Q: The target is a phasin protein from Erythrobacteraceae: MDIPTPRFTKPAGQEPRDTSSKLSRQWTAVQDAGQAVAMMAGLAPEKPNSKIRNFPALIKDVEGWRLELAKSHITDMAAMMQPGVAALLAVNARGQDATAAALTLWREYHATREAVLALLPESGKMGPPRSA

The starting nanobody, numbered sequentially, is: QVQLQESGGGLVQAGGSLRLSCATSTHLSNILIIAWFRQAPGKEREFVAVLGLVGGSTDYANSVKNRFTISRDNAKNTVYLQMNSLKPEDTAVYYCAALLPPRSYGSRSELDNWGQGTQVTVSS

Backbone model:
């Protein structure tokens, strides 16, 4: 779907490090929360996804409406996941089973995460990651 | 299996500050989440703050936002709760709890590792 490209002010090129760095930290925090929620739901560990790991590098190549949509999705994930984790922990603290609620939250997180990943280019190194 | 020990509680006047510590018996890298809860007499234990130790995510109960800050010192295997602008309503026993990775396939993570608690008393 094409949406009109807002006249992006050039500062995106000048101050993008601050915005991109903040977005990457928010992304990492949301993945941290997602992992905890998956484990509280009893889900099997996911296979590694290079786009998730490489997000800080990949997001630098995203601009325009894709960047704004990614920001929106990550903001929505953070707004949902952080209080959601707190609520699940409170259920656990009462000795109650949080599995169904954790699974519901994880499904929302997963769907939104996949929407963000679809906005990213393929790996910048054009192959398997090798930063190890 | 992880042992947690809180410290730093005490008596303080309203408006004052305290820093609680949660020392763990294992490296913080082995823990998914450290959370703080508190329990006032006659009340249920309530959530205060949470720190995701992998990615550094934090969240706070609305009653303590902008007054409490959770942080970590990896070298000391310790998580801190800095409590500023304390109110009499903050009086409680404060507990830290740890969420660990599940032990085996098919199991799930639960908050089943708790400290003994530290008393915080805020006088008017």
């Amino acid at each position: 779907m094409d949406i009109p490209t807002p006249r992006f002010t050039k500062p995106a090129g000048q101050e993008p490090r601050d915005t991109s760095s903040k977005l990457s930290r928010q992304w990492t925090a949301v993945q941290d929360a997602g992992q905890a929620v998956a484990m509280m739901a009893g889900l099997a560990p996911e296979k590694p996804n290079s786009k998730i790991r490489n997000f800080p590098a990949l997001i630098k190549d995203v601009e325009g409406w894709r960047l704004e949509l990614a920001k929106s999705h990550i903001t929505d994930m953070a707004a949902m996941m952080q209080p959601g984790v707190a609520a699940l922990l409170a259920v656990n603290a009462r000795g109650q089973d949080a599995t169904a609620a954790a699974l519901t939250l994880w499904r929302e997180y997963h769907a939104t995460r996949e929407a963000v990943l679809a906005l990213l280019p393929e790996s910048g190194k054009m192959g398997p990651p090798r930063s190890a | 299996q992880v042992q947690l020990q809180e410290s730093g509680g005490g008596l303080v006047q309203a408006g004052g500050s305290l820093r609680l510590s949660c020392a763990t018996s294992t490296h913080l890298s082995n823990i998914l989440i450290i959370a703080w809860f508190r329990q006032a007499p006659g009340k249920e234990r309530e959530f205060v703050a949470v720190l995701g130790l992998v990615g550094g995510s934090t969240d706070y109960a609305n009653s303590v936002k902008n007054r409490f800050t959770i942080s970590r010192d990896n070298a000391k295997n310790t998580v801190y709760l800095q409590m500023n602008s304390l109110k009499p309503e903050d009086t409680a026993v404060y507990y830290c709890a740890a969420l660990l990775p599940p032990r085996s396939y098919g199991s799930r993570s639960e908050l089943d590792n708790w400290g003994q608690g530290t008393q915080v008393t805020v006088s008017s």

A: All structures and binding effects here are computed and would need confirming by experiment.

Q: The first trial combines p.Gly56Ala in CDR2 and p.Pro102Tyr in CDR3. Gly56's backbone hydrogen-bonds to target Asp32, and Pro102 rests against target Met39. True or false: binding stays about equal?

A: False; predicted binding is far worse, with no reliable pose. Replacing glycine and proline may distort both loops.

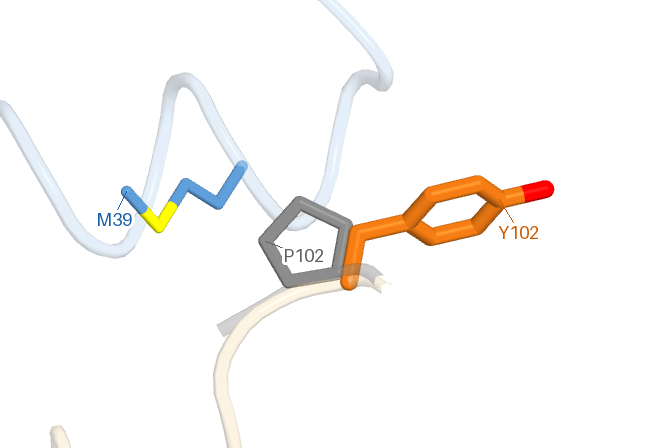
The p.Pro102Tyr change is overlaid on the earlier pose, with the old side chain gray, the new orange and target Met39 blue. Each close-up shows one of several predicted models, with close polar atoms joined by dashes; a bond that most other predictions lack is treated as absent in the text.

Q: Next come p.Leu53Met, p.Thr58Phe and p.Leu99Tyr. In CDR2, Leu53 and Thr58 graze target Asp32 and Gln82 respectively; CDR3's Leu99 meets target Met40. Gain, loss or neutral?

A: A large predicted loss. No convincing complex forms, possibly because the aromatic rings crowd the interface.

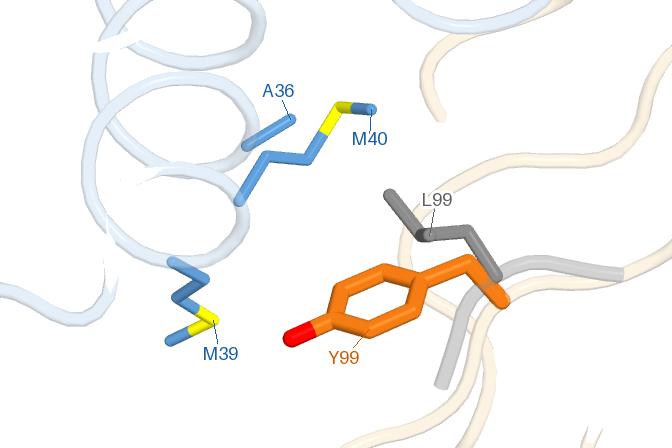
Here p.Leu99Tyr is overlaid near target Ala36, Met39 and Met40.

Q: CDR1's Leu32 contacts target Met39, and CDR3's Leu111 contacts target Leu89 and Asn92. True or false: p.Leu32Tyr with p.Leu111Glu weakens binding?

A: True, greatly, in the prediction. The pose is uncertain, but glutamate plausibly suits that partly greasy patch poorly.

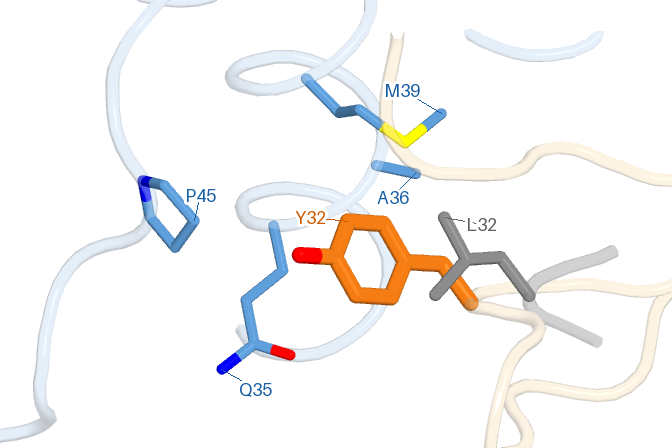
Target Gln35, Ala36 and Met39 appear with p.Leu32Tyr.

Q: CDR1's Ile33 lies against target Ala36 and Leu89, while CDR2's Gly52 and Leu53 skim target Asp32. With p.Ile33Val, p.Gly52Tyr and p.Leu53Tyr, is binding stronger or weaker?

A: Stronger, as modelled, so this becomes the incumbent. Tyr52 nestles against target Asp32, Ala33, Ala36 and Val85; Val33 only brushes target Ala36, and Tyr53 makes no lasting contact. The Tyr52 ring probably fills space over the small alanines, though no change is tested alone.

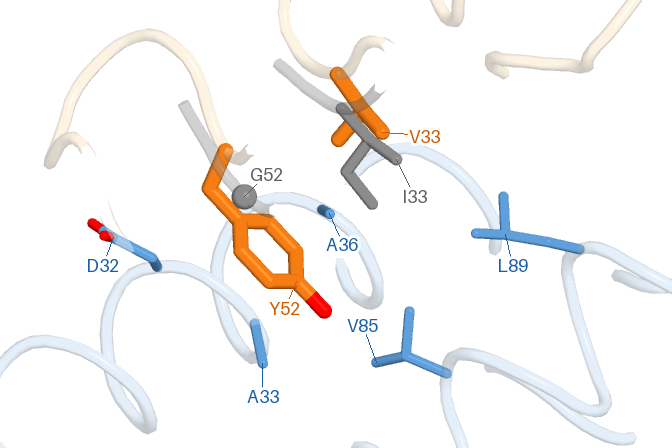
Both p.Gly52Tyr and p.Ile33Val appear with target Asp32, Ala33, Ala36, Val85 and Leu89.

Q: What do p.Tyr52Thr and p.Arg108Gln do? Tyr52 covers that patch, and CDR3's Arg108 forms a salt bridge with target Asp97 and a hydrogen bond with target Thr99.

A: They severely impair predicted binding, leaving no dependable pose. Losing both ring and charge may remove two anchors.

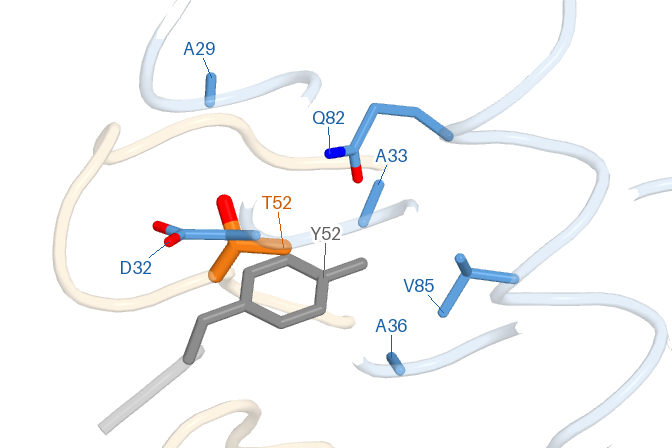
Target Asp32, Ala33, Ala36 and Val85 appear with p.Tyr52Thr.

Q: The changes p.Tyr52Asp, p.Leu99Pro and p.Arg108Ser replace those same residues plus the leucine against target Met40. Worth synthesizing for tighter binding?

A: No, expected binding is far worse, and the placement is unresolved. Aspartate may repel target Asp32, while proline could bend CDR3.

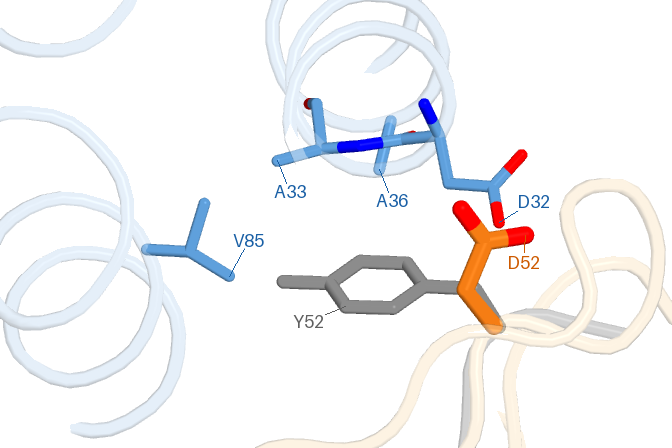
Here p.Tyr52Asp is overlaid near target Asp32, Ala33, Ala36 and Val85.

Q: Consider p.Leu32Gln, p.Ser109Asp and p.Leu111Lys. Leu32 and CDR3's Ser109 touch target Met39, the serine also bonding backbone to backbone; Leu111 meets target Leu89 and Asn92. Does this roughly match the incumbent?

A: No, computed binding is far worse. No clear pose emerges, perhaps because polar and charged groups now face hydrophobic side chains.

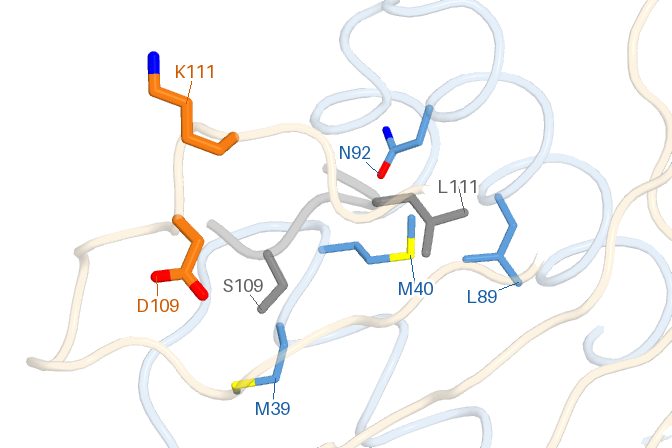
Both p.Leu111Lys and p.Ser109Asp are overlaid near target Met39, Met40, Leu89 and Asn92.

Q: In CDR2, Gly55 and Ser57 hydrogen-bond to target Asp32, and Ser57 also touches target Ala29. Is p.Gly55Asn with p.Ser57His a gain, loss or neutral?

A: A heavy predicted loss, without a trustworthy pose. Larger residues may not fit so close to the target helix.

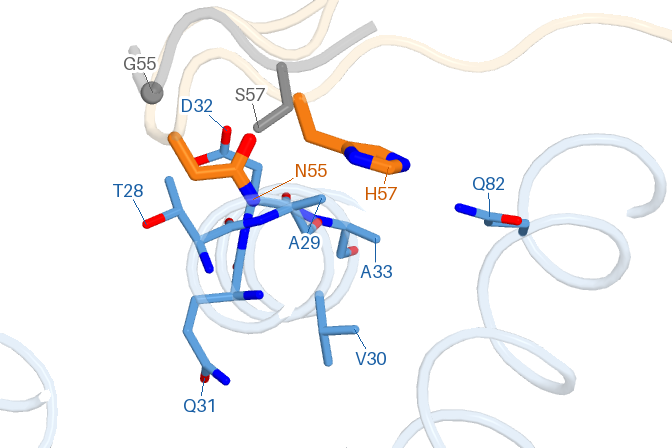
Both p.Ser57His and p.Gly55Asn are overlaid near target Ala29 and Asp32.

Q: Leu32 and Pro102 contact target Met39, and Gly55's backbone bonds to target Asp32. True or false: p.Leu32Ala, p.Gly55Met and p.Pro102Leu weaken binding?

A: True; modelled binding is far weaker and the contacts are uncertain. Reduced packing and altered loop shapes could both contribute.

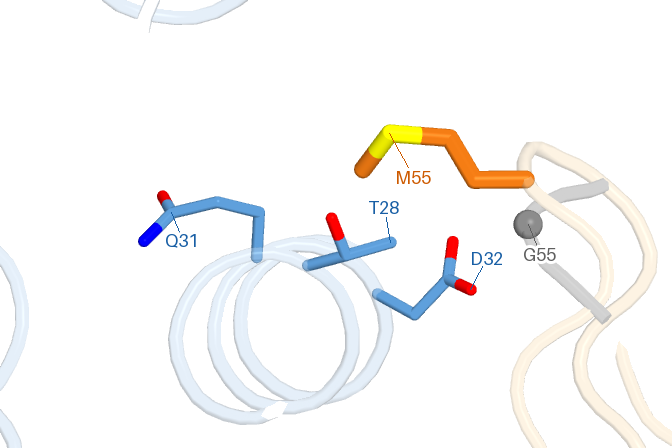
Target Thr28, Gln31 and Asp32 appear with p.Gly55Met.

Q: Tyr52 covers the target's alanine patch, and nearby Val54 grazes target Gln35. Stronger or weaker with p.Tyr52Gly and p.Val54Arg?

A: Far weaker, by prediction. The nanobody sits differently, with Gly52 brushing target Leu69 and His73, and Arg54 forming a salt bridge with target Glu108. Losing the ring may undermine the original site.

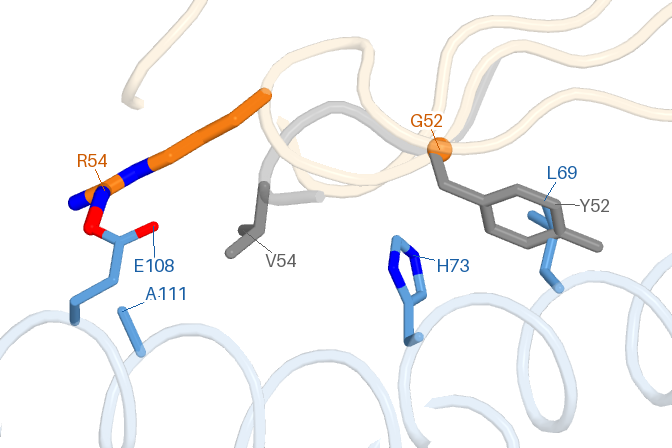
With the old binder overlaid on the new pose, p.Tyr52Gly and p.Val54Arg appear near target Leu69, His73 and Glu108.

Q: What do p.Ser57Asp, p.Leu99Ile and p.Pro102Ser do? The original residues engage target Asp32, Met40 and Met39, respectively.

A: They sharply impair computed binding, and no pose is credible. Repulsion from target Asp32 and poorer methionine packing are plausible causes.

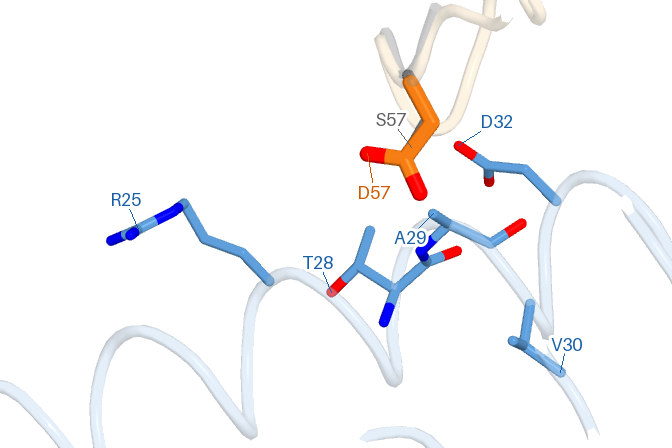
Here p.Ser57Asp is overlaid near target Arg25, Ala29 and Asp32.

Q: CDR1's Ala35 lightly touches target Leu89, as CDR3's Glu110 does target Asn92. Is p.Ala35Gly with p.Glu110Asn worth making?

A: No, predicted binding is far worse. Gly35 keeps its faint contact, Asn110 has no steady one, and the pose shifts. Despite new packing elsewhere, framework Phe37 leaves target Ala90 and Ala93, and binder Gly55 loses its hydrogen bond. Glycine may loosen the scaffold, but the local contacts explain little.

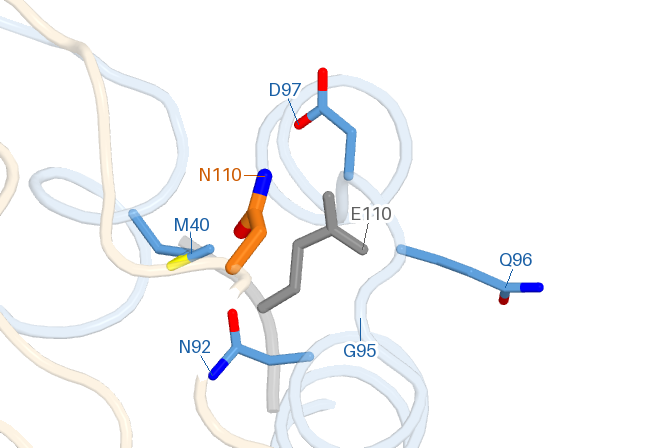
With the old binder overlaid on the new pose, p.Glu110Asn appears near target Asn92 and Asp97.

Q: Leu99 contacts target Met40, and Ser109 bonds to target Met39. True or false: p.Leu99Ser with p.Ser109Lys binds about as well as the incumbent?

A: False; it is predicted to bind worse. Ser99 still meets target Met40, but Lys109 loses the backbone bond and merely grazes target Thr99. That may drive the accompanying shift in pose, which gains some packing but costs the same binder Phe37 and Gly55 contacts.

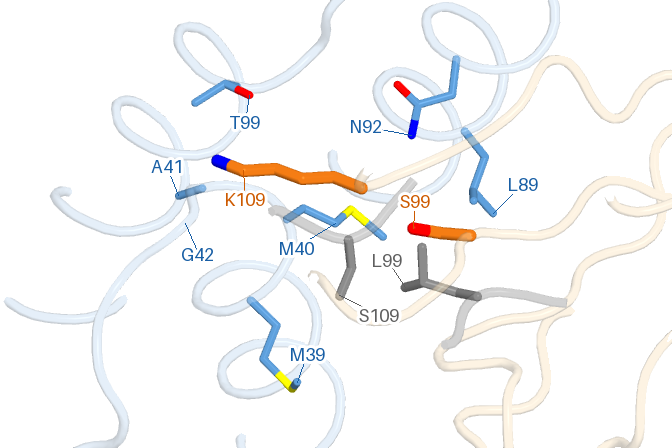
Both p.Ser109Lys and p.Leu99Ser appear with target Met39, Met40 and Thr99.

Q: Take p.Ala35Asp, p.Tyr52Val and p.Leu99Met. The old residues respectively skim target Leu89, cover the alanine patch and meet target Met40. Gain, loss or neutral?

A: A large modelled loss, with no settled pose. Burying aspartate is probably costly, and valine lacks tyrosine's reach.

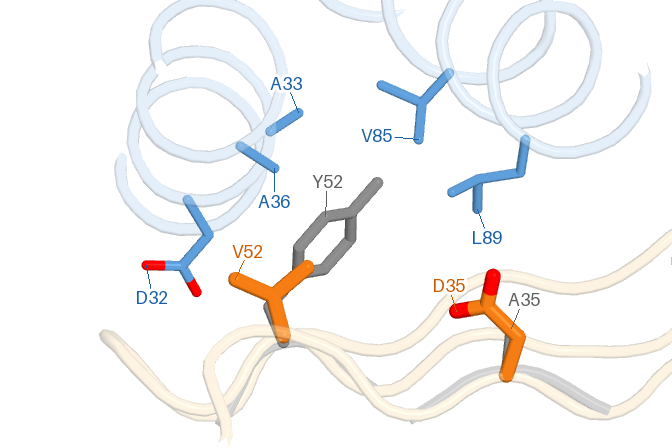
Both p.Tyr52Val and p.Ala35Asp are overlaid near target Ala36, Val85 and Leu89.

Q: CDR2's Asp59 rests against target Gln82, and Glu110 brushes target Asn92. True or false: p.Asp59His with p.Glu110Gly weakens binding?

A: False; predicted binding strengthens, making this the incumbent. His59 and Gly110 keep the same partners, so contacts don't explain the gain. Shedding two negative charges might help near a site bearing target Asp32 and Asp97.

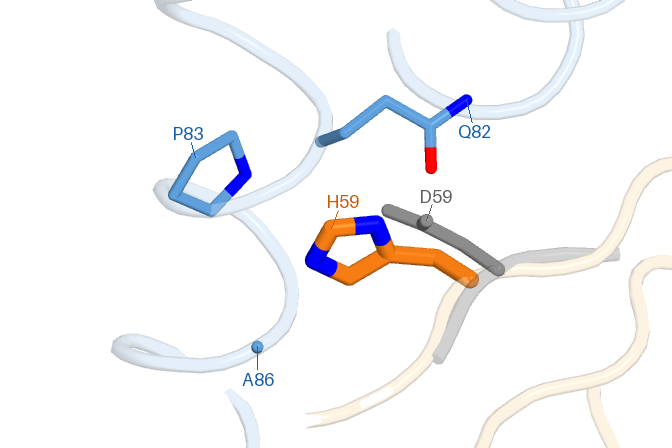
Target Gln82, Pro83 and Ala86 appear with p.Asp59His.

Q: Which design is best overall?

A: The one carrying p.Ile33Val, p.Gly52Tyr, p.Leu53Tyr, p.Asp59His and p.Glu110Gly, predicted to bind far better than the start, with a confident interface: QVQLQESGGGLVQAGGSLRLSCATSTHLSNILVIAWFRQAPGKEREFVAVLYYVGGSTHYANSVKNRFTISRDNAKNTVYLQMNSLKPEDTAVYYCAALLPPRSYGSRSGLDNWGQGTQVTVSS

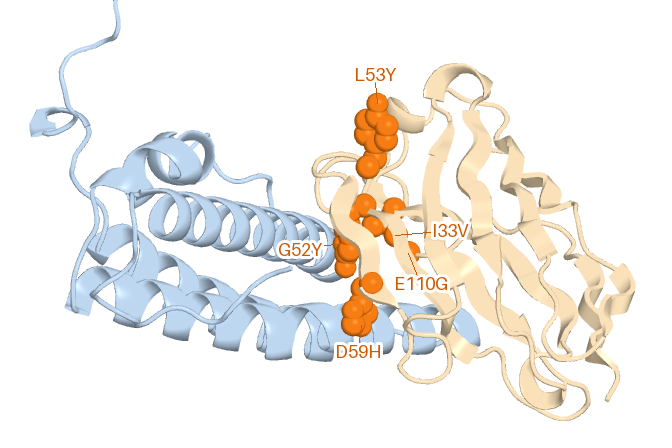
The final complex shows the target pale blue, the binder pale orange and changed side chains as orange spheres.

Q: What does this target want from a binder?

A: The predictions favor hydrophobic cover for its helices: binder Tyr52 over target Ala33, Ala36 and Val85; binder Leu32, Leu99 and Pro102 around target Met39 and Met40; and binder Phe37, Phe47, Leu111 and Trp114 along target Ala86 to Ala93.

They also favor keeping the binder's small Gly55 and Ser57 bonded to target Asp32, Ser109 bonded to target Met39, and positive Arg108 paired with target Asp97. They discourage charges against hydrophobic patches, acids beside target Asp32, bulk at binder positions 55 to 57, and shrinking Tyr52. Because every trial combines changes, these individual preferences remain inferences.